Side-chain replacements in a minibinder against a DUF1993 domain-containing protein

The target was a DUF1993 domain-containing protein from Pseudomonadota.

Target sequence: MSLSMYSASVPVFRKMLGSLAAVLEKAETHALERKIEPAALLQARLFPDMFPLIKQVQIATDFAKGASARLAGADAPRYEDNEQTFAELQQRITKTLGYIETLAQEAIDASGERPVTHGAGERARHFERGDDYLTGFVLPNFMFHVTTAYAILRHNGVPLGKRDFLGIS

Starting binder sequence: RDFAADYSDEDLDRLAREMIAEMESELRFGRFTNPGRKAAIEQRLALWREKLAAKDYSDIIDTME

In silico complex, binder last:
Amino acid sequence: MSLSMYSASVPVFRKMLGSLAAVLEKAETHALERKIEPAALLQARLFPDMFPLIKQVQIATDFAKGASARLAGADAPRYEDNEQTFAELQQRITKTLGYIETLAQEAIDASGERPVTHGAGERARHFERGDDYLTGFVLPNFMFHVTTAYAILRHNGVPLGKRDFLGIS
Amino acid sequence: RDFAADYSDEDLDRLAREMIAEMESELRFGRFTNPGRKAAIEQRLALWREKLAAKDYSDIIDTME
């Protein structure tokens, strides 16, 4: 597949959210096997003033969802931020993947030179070009949160390695 | 609304209070084998208290992530 706005977005989100789902499954299995309360992992943070695992997953899915919708010229559905379990986080990932798969490849591929606004109100960020938005803002943010979710779990002893993060066996 | 993009001032106030509570809990109940970690939490707590008192929500999201 050659590089395009679509090939750099939805397939990348699909692969990395699939990896995140597998990482979360390993975390849940680890908690069960070691008799760790799930909340001990779900609410874990790298530092007290950083977001916990649940928030990292929510934000990662929101970047995938929101960016794909903006690049396609659509309005993304709103998700409540009320997950409390691994299963609810899995449901959020599944729902996000289901949504971004509905977006037209042609619409996303047309977004490279189009202005994009991320957010609303006084804190909105304006980008003159969709390609700069995707490569300079969306992808770094998305990967940051997936990596941080991975790091929180690995830091807490879940048996994960880079293969898990990359989604390879 | 995207979490990163759509914070109201009310949201930011609530998040700041939650982070202050987390830091206070860590200082009260935490086990510190690294004295640099305790000092770092104390420094961050002072910063967050100052931001909240001033209603200064600039860059607060960058801090939390």
């Amino acid at each position: 597949m050659s590089l395009s706005m679509y090939s750099a977005s939805v397939p990348v989100f699909r692969k990395m959210l699939g990896s995140l789902a597998a990482v979360l499954e390993k975390a849940e299995t680890h908690a069960l096997e070691r008799k760790i309360e799930p909340a001990a992992l779900l609410q874990a943070r790298l530092f007290p003033d950083m977001f916990p695992l649940i928030k990292q997953v929510q934000i990662a899915t929101d970047f995938a969802k929101g960016a794909s919708a903006r690049l396609a010229g659509a309005d993304a559905p709103r998700y409540e931020d009320n997950e409390q379990t691994f299963a609810e986080l899995q449901q959020r990932i599944t729902k996000t993947l289901g949504y971004i798969e509905t977006l037209a490849q042609e619409a996303i591929d047309a977004s490279g030179e189009r202005p994009v606004t991320h957010g609303a109100g006084e804190r909105a960020r304006h980008f003159e070009r969709g390609d700069d938005y995707l490569t300079g803002f969306v992808l770094p943010n998305f990967m940051f949160h997936v990596t941080t979710a991975y790091a929180i779990l690995r830091h807490n002893g879940v048996p994960l390695g880079k293969r898990d993060f990359l989604g390879i066996s | 609304r995207d979490f990163a993009a759509d914070y109201s001032d009310e949201d930011l106030d609530r998040l700041a209070r939650e982070m202050i509570a987390e830091m206070e809990s860590e200082l009260r109940f935490g086990r510190f084998t690294n004295p640099g970690r305790k000092a770092a939490i104390e420094q961050r707590l002072a910063l967050w208290r100052e931001k909240l008192a001033a209603k200064d929500y600039s860059d607060i999201i960058d801090t939390m992530e």

All structures and binding outcomes described here were predicted computationally, and none was measured.

The first mutant combined M to D at position 19, I to V at position 41 and W to H at position 48. Predicted binding was greatly diminished relative to the starting design, which remained the reference. In that design, binder M19 lay against target D49 and F51, binder I41 against target F47 and P48, and binder W48 hydrogen-bonded to target D49. The mutant could not be placed reliably. A new carboxylate beside target D49 may have been repelled, although the replacements were not separated.

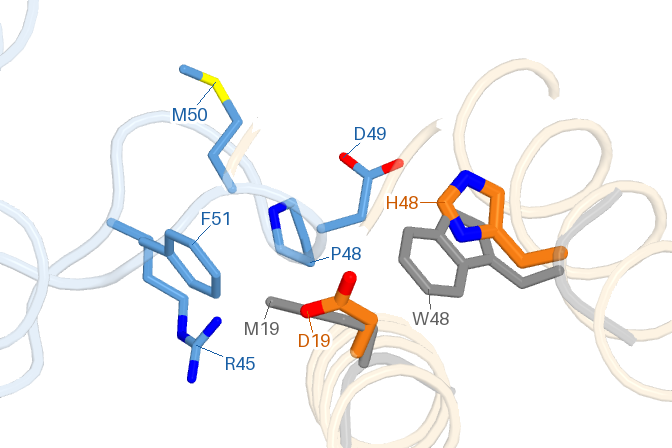
Binder M19 to D and W48 to H, overlaid on the reference pose, with old side chains gray, new ones orange and target residues, including D49 and F51, blue. Here and below, any dashes link polar atoms that lie close in one sampled model; the text follows the consensus of the predictions, so the two can differ.

Replacing R with L at position 1 made no appreciable difference to predicted complex formation. Both side chains only grazed target D62, suggesting that the charge of this binder loop residue contributed little. The reference was kept.

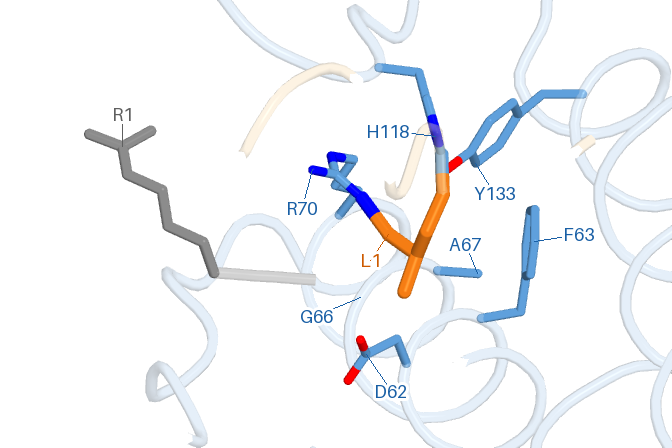
Binder R1 to L near target D62, F63 and R70, with the old binder overlaid on the new pose.

According to the prediction, the mutant with I to P at position 41 bound far worse than the reference. The isoleucine, in helix 2, had rested on target F47 and P48, and no dependable complex emerged with proline. Proline lacks a backbone amide hydrogen and may have distorted the helix facing this target loop. It was not retained.

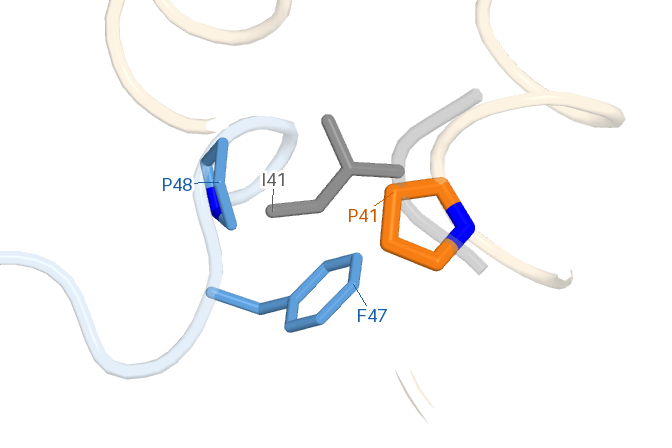
Binder I41 to P beside target F47 and P48.

M to R at position 23 was predicted to disfavor complex formation strongly and was rejected. The methionine, in helix 1, had covered target P48 and D49, whereas the mutant had no well-defined binding mode. Although arginine can pair with aspartate, this site appeared to suit a nonpolar side chain better.

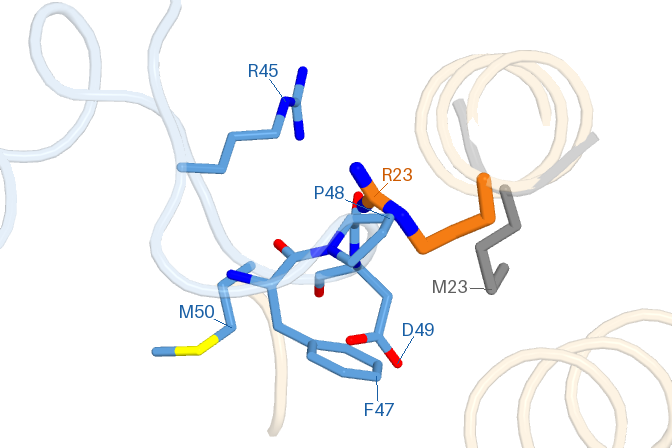
Binder M23 to R, overlaid on the reference pose, near target P48 and D49.

The model estimated that D to R at position 2, M to K at position 23 and I to W at position 41 together sharply diminished binding. Binder D2 had formed a salt bridge with target R70, while the other two residues had flanked target P48. The mutant's placement was uncertain, and it was discarded. Charge reversal, a partly buried lysine or the bulk of tryptophan could each have contributed.

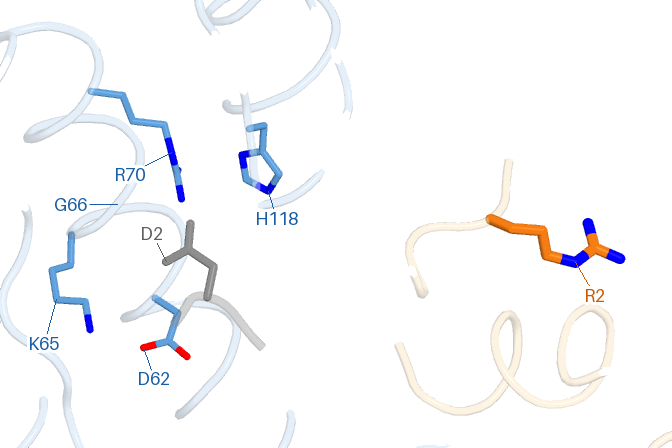
Binder D2 to R, overlaid on the reference pose, near target D62, K65 and R70.

D to L at position 2, S to V at position 8 and R to E at position 37 were examined together. Predicted binding was essentially unaffected, and the reference stood. Binder position 2 exchanged its salt bridge for packing against target K65 and A76. Binder positions 8 and 37 lost, respectively, a marginal contact with target R123 and packing against target F47. These interactions were apparently dispensable or offset by the new ones.

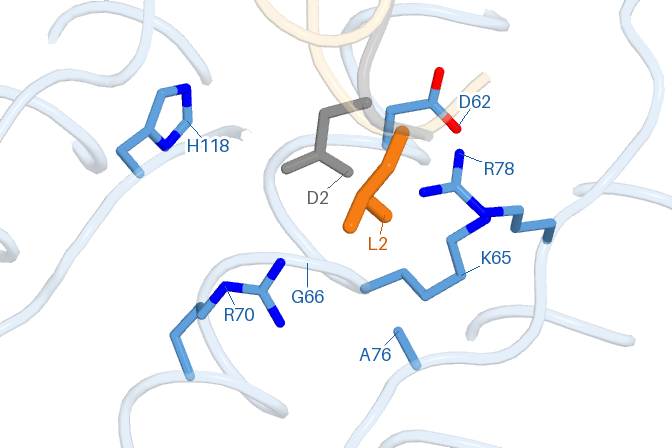
Binder D2 to L near target K65, R70 and A76.

For D to T at position 6, E to D at position 22 and E to Q at position 65, the computed consequence was a loss of binding, and the set was dropped. Binder E22 had formed a salt bridge with target R45 and contacted target P48, but the shorter aspartate held neither. Binder E26 and R37 also lost contact with that loop, and position 6 no longer brushed target G119 and A120. Binder Q65 kept its packing and added a hydrogen bond to target H145, which seemingly did not compensate.

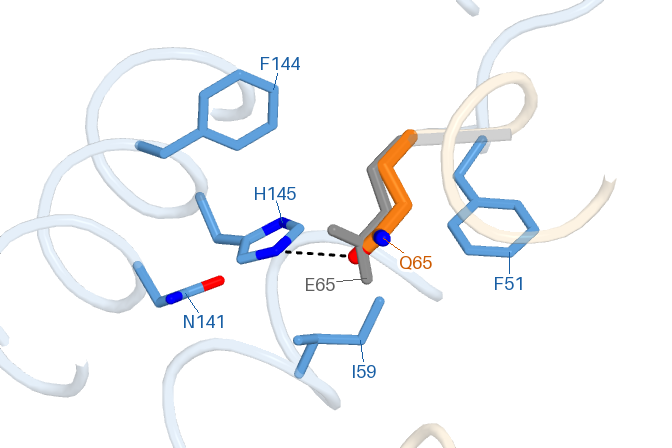
Binder E65 to Q near target F51 and H145.

The mutant with M to V at position 64 was predicted to bind much like the reference and was not adopted. Both residues, in helix 3, contacted target F51 and shared a main-chain hydrogen bond with it, an interaction that needs no particular side chain. Contacts gained elsewhere, including binder L15 with target F51, accompanied the separation of binder R37 from target F47.

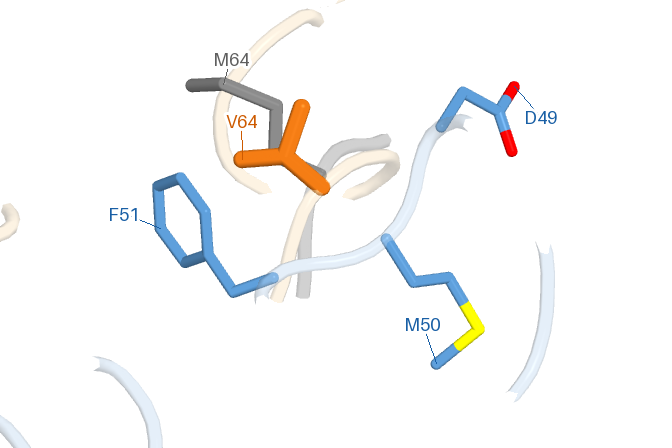
Binder M64 to V beside target D49, M50 and F51.

E to V at position 65 likely left complex formation unaffected, according to the model. The terminal glutamate had lain against target F51 and H145. Valine instead met target M50 and made hydrogen bonds through its backbone to target F51 and Q56. Neither this rearrangement nor new contacts from binder R1, D2 and L15 brought a net benefit, so the reference was kept.

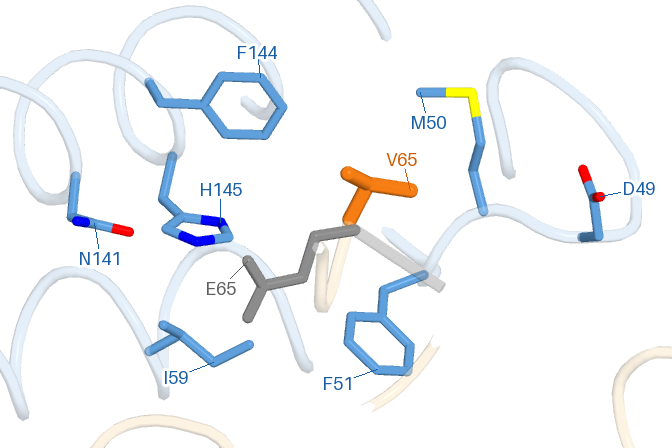
Binder E65 to V near target M50, F51 and H145.

R to M at position 37, I to W at position 41 and R to Y at position 44 were estimated to reduce binding severely. The original helix 2 residues had engaged target F47, P48 and D49, the last through a salt bridge from binder R44. No credible arrangement was found for the mutant, which was set aside. Loss of the charge pair and crowding by aromatic rings were both plausible causes.

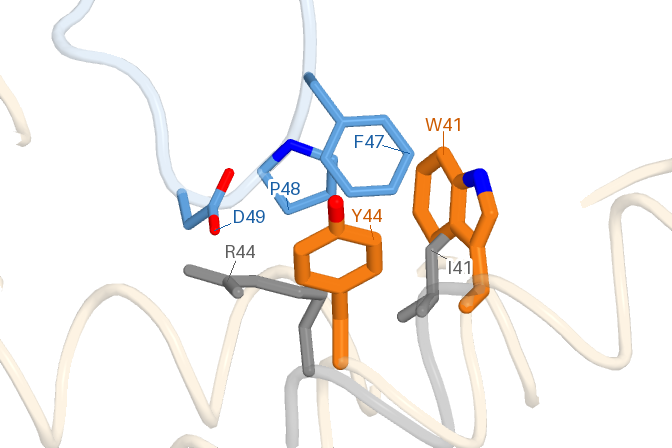
Binder I41 to W and R44 to Y beside target F47, P48 and D49.

When T to Q at position 63 was examined, predicted binding was greatly enhanced. The threonine, in helix 3, had scarcely reached target D49. Glutamine hydrogen-bonded to the backbone of target D49 and F51 and lay against the latter, while binder E65 gained contact with target R125. The longer side chain probably brought its amide within reach of main-chain groups that threonine could not satisfy. This mutant became the reference.

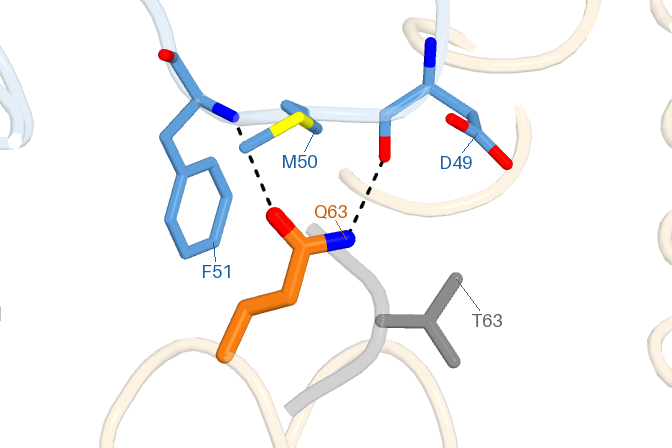
Binder T63 to Q beside target D49, M50 and F51, with the old binder overlaid on the new pose.

A to Q at position 54 had no clear consequence for modelled binding and was not kept. Neither residue at this helix 2 position held a consistent contact with the target. The salt bridge between binder E22 and target R45 disappeared, suggesting that it was not essential in this background.

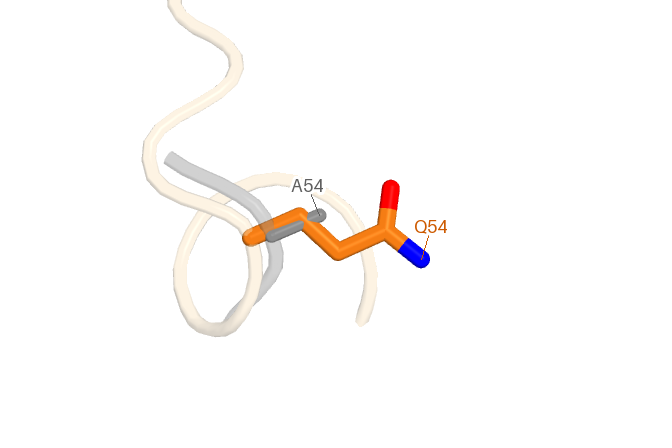
Binder A54 to Q, with no target residue close enough to be drawn.

The mutant with A to S at position 5, R to Y at position 37 and W to H at position 48 was predicted to bind better than the reference. Binder A5 had touched target G119 and R123; serine kept the latter contact and hydrogen-bonded to the backbone of target A120. Binder Y37 preserved the contact with target F47, and binder H48, which like tryptophan offers a ring NH, preserved the hydrogen bond to target D49. Binder F3 moved from target D62 and F63 to target G119, and binder Y7 and L15 gained contact with target K55. No replacement could be credited alone, and all three entered the new reference.

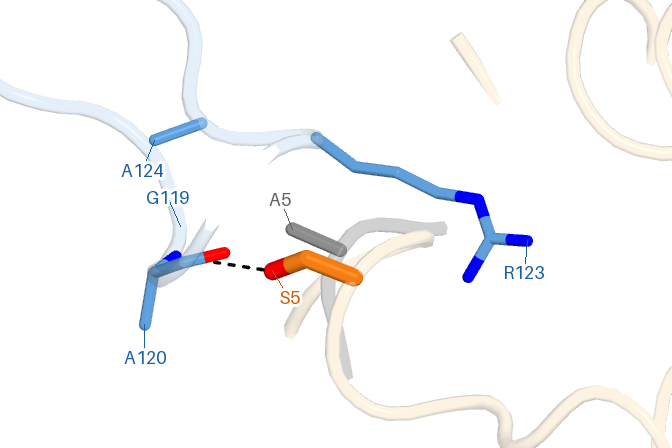
Binder A5 to S near target G119, A120 and R123.

R to K at position 1, M to T at position 19 and R to Y at position 44 were together expected to disfavor complex formation, and were rejected. The backbone hydrogen bond from binder position 1 switched from target Y79 to D81. The smaller binder T19 still touched target D49 but no longer reached F51. Binder Y44 stayed against target F47 but lost the salt bridge to D49. Either loss at this target loop may have mattered.

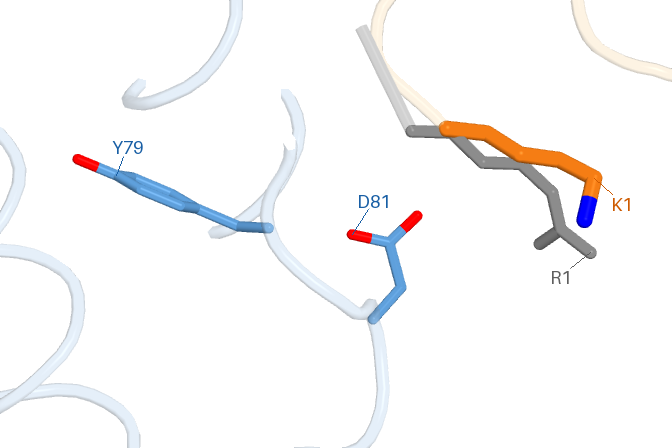
Binder R1 to K near target Y79 and D81.

The model estimated that I to V at position 41 did not materially change binding, and isoleucine was retained. Valine maintained contact with target F47 but fell short of P48. A slightly smaller branched, nonpolar residue thus seemed sufficient, making this replacement an unlikely sole cause of the first mutant's result.

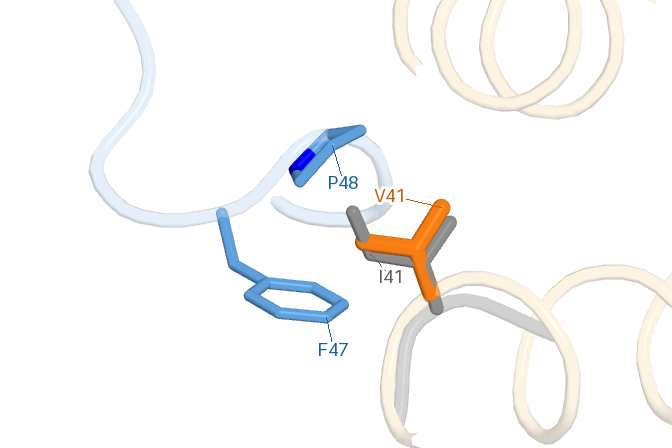
Binder I41 to V beside target F47 and P48.

Another mutant carried H to A at position 48, I to Y at position 60 and E to D at position 65. Its predicted binding was much weaker, and the reference stood. Alanine could not reproduce the hydrogen bond or packing of binder H48 with target D49, and binder Y60 only skimmed target F51, against which isoleucine had rested. Binder D65 still touched target F137 but lacked the glutamate's hydrogen bond to target H118 and salt bridge to target R125, presumably through shorter reach. The individual contributions were unresolved.

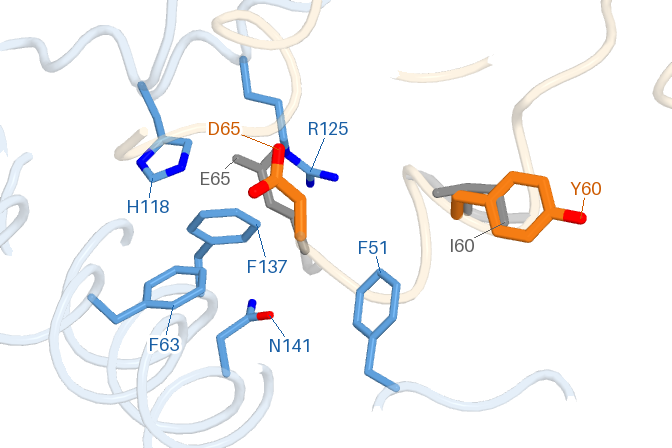
Binder E65 to D and I60 to Y near target F51, H118, R125 and F137.

K to G at binder position 55 produced no evident difference in computed complex formation. This loop position made no persistent target contact with either residue, and any added flexibility appeared to be tolerated. The replacement was not carried forward.

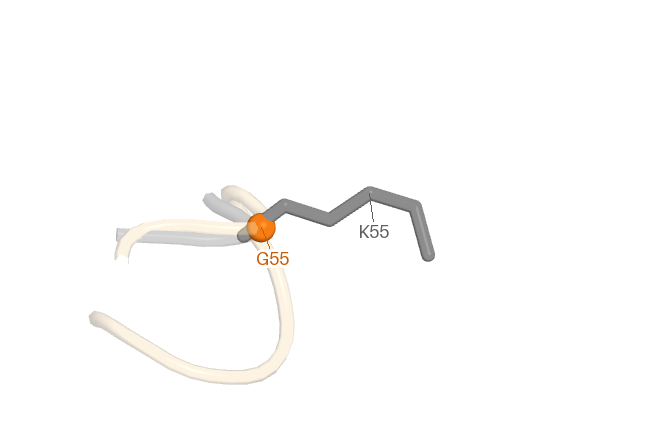
Binder K55 to G, with no target residue near enough to be shown.

According to the prediction, the mutant with Y to E at position 7, M to N at position 19 and Q to I at position 63 bound far worse than the reference. Binder Y7 had hydrogen-bonded to target K55, whereas glutamate lay near the similarly charged target D81. Binder N19 gained hydrogen bonds to target R45 and the D49 backbone but lost target F51. Binder I63, lacking a side-chain amide, disengaged from the target. The binder also shifted, carrying its F3 from target R70, H118 and G119 to target F51 and I59. The new contacts apparently could not offset the losses and repulsion, and the mutant was discarded.

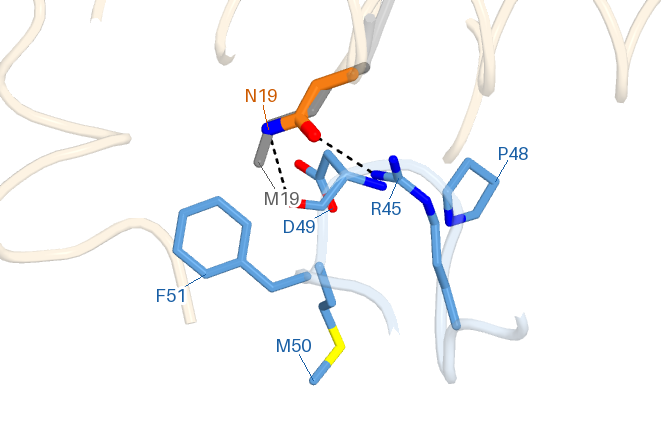
Binder M19 to N near target R45, D49 and F51.

Q to N at position 63 likely left modelled complex formation unchanged, and glutamine was kept. Asparagine retained the hydrogen bond to the backbone of target D49 and the packing against target F51, but not the hydrogen bond to the F51 backbone. The shorter amide therefore seemed adequate, perhaps helped by new contacts from binder L15 and M19 to target F51 and M50, respectively.

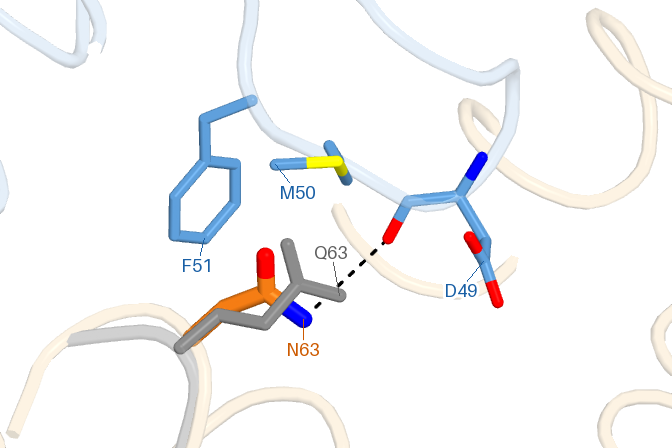
Binder Q63 to N beside target D49, M50 and F51.

The best design overall carried A to S at position 5, R to Y at position 37, W to H at position 48 and T to Q at position 63. It was predicted to bind far better than the starting design, with a confidently modelled interface.

Final binder sequence: RDFASDYSDEDLDRLAREMIAEMESELRFGRFTNPGYKAAIEQRLALHREKLAAKDYSDIIDQME

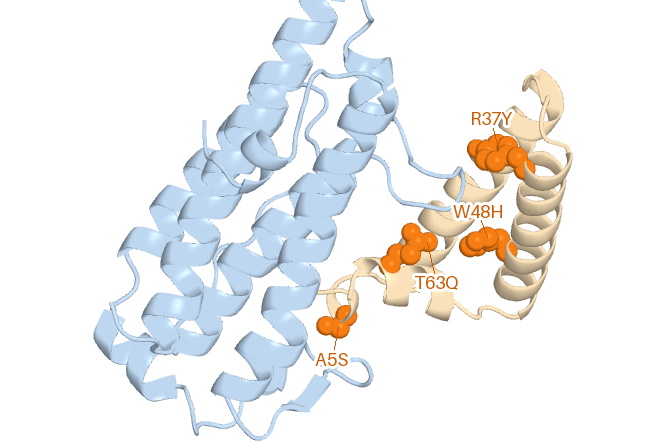
The whole final complex, with the target pale blue, the binder pale orange and side chains that differ from the start as orange spheres.

Overall, the predictions favored a binder that surrounded the target loop from R45 to F51. The clearest preference was for an amide side chain at binder position 63, either glutamine or asparagine, able to hydrogen-bond to the backbone of target D49. Nonpolar binder residues covered target F47, P48 and F51: methionine at positions 19 and 23, isoleucine or valine at 41, and isoleucine at 60. Target D49 was paired with arginine at binder position 44 and a ring hydrogen-bond donor, histidine or tryptophan, at 48. Support for positions 19, 44, 48 and 60 came only from combined replacements.

Beyond that loop, the favored design placed binder S5 at the backbone of target A120, binder Y7 against target K55, and binder E65 near target H118 and R125, although none of these contributions was isolated. Binder positions 1, 54, 55 and 64 tolerated the single replacements tried, as did position 65 in the starting design.

The predictions disfavored proline at binder position 41 and arginine at 23. Less directly, they argued against lysine at 23, tryptophan at 41, short polar or acidic residues at 19, glutamate at 7, shortening the glutamates at 22 and 65, and removing the polar groups at 44, 48 and 63 that engaged target D49.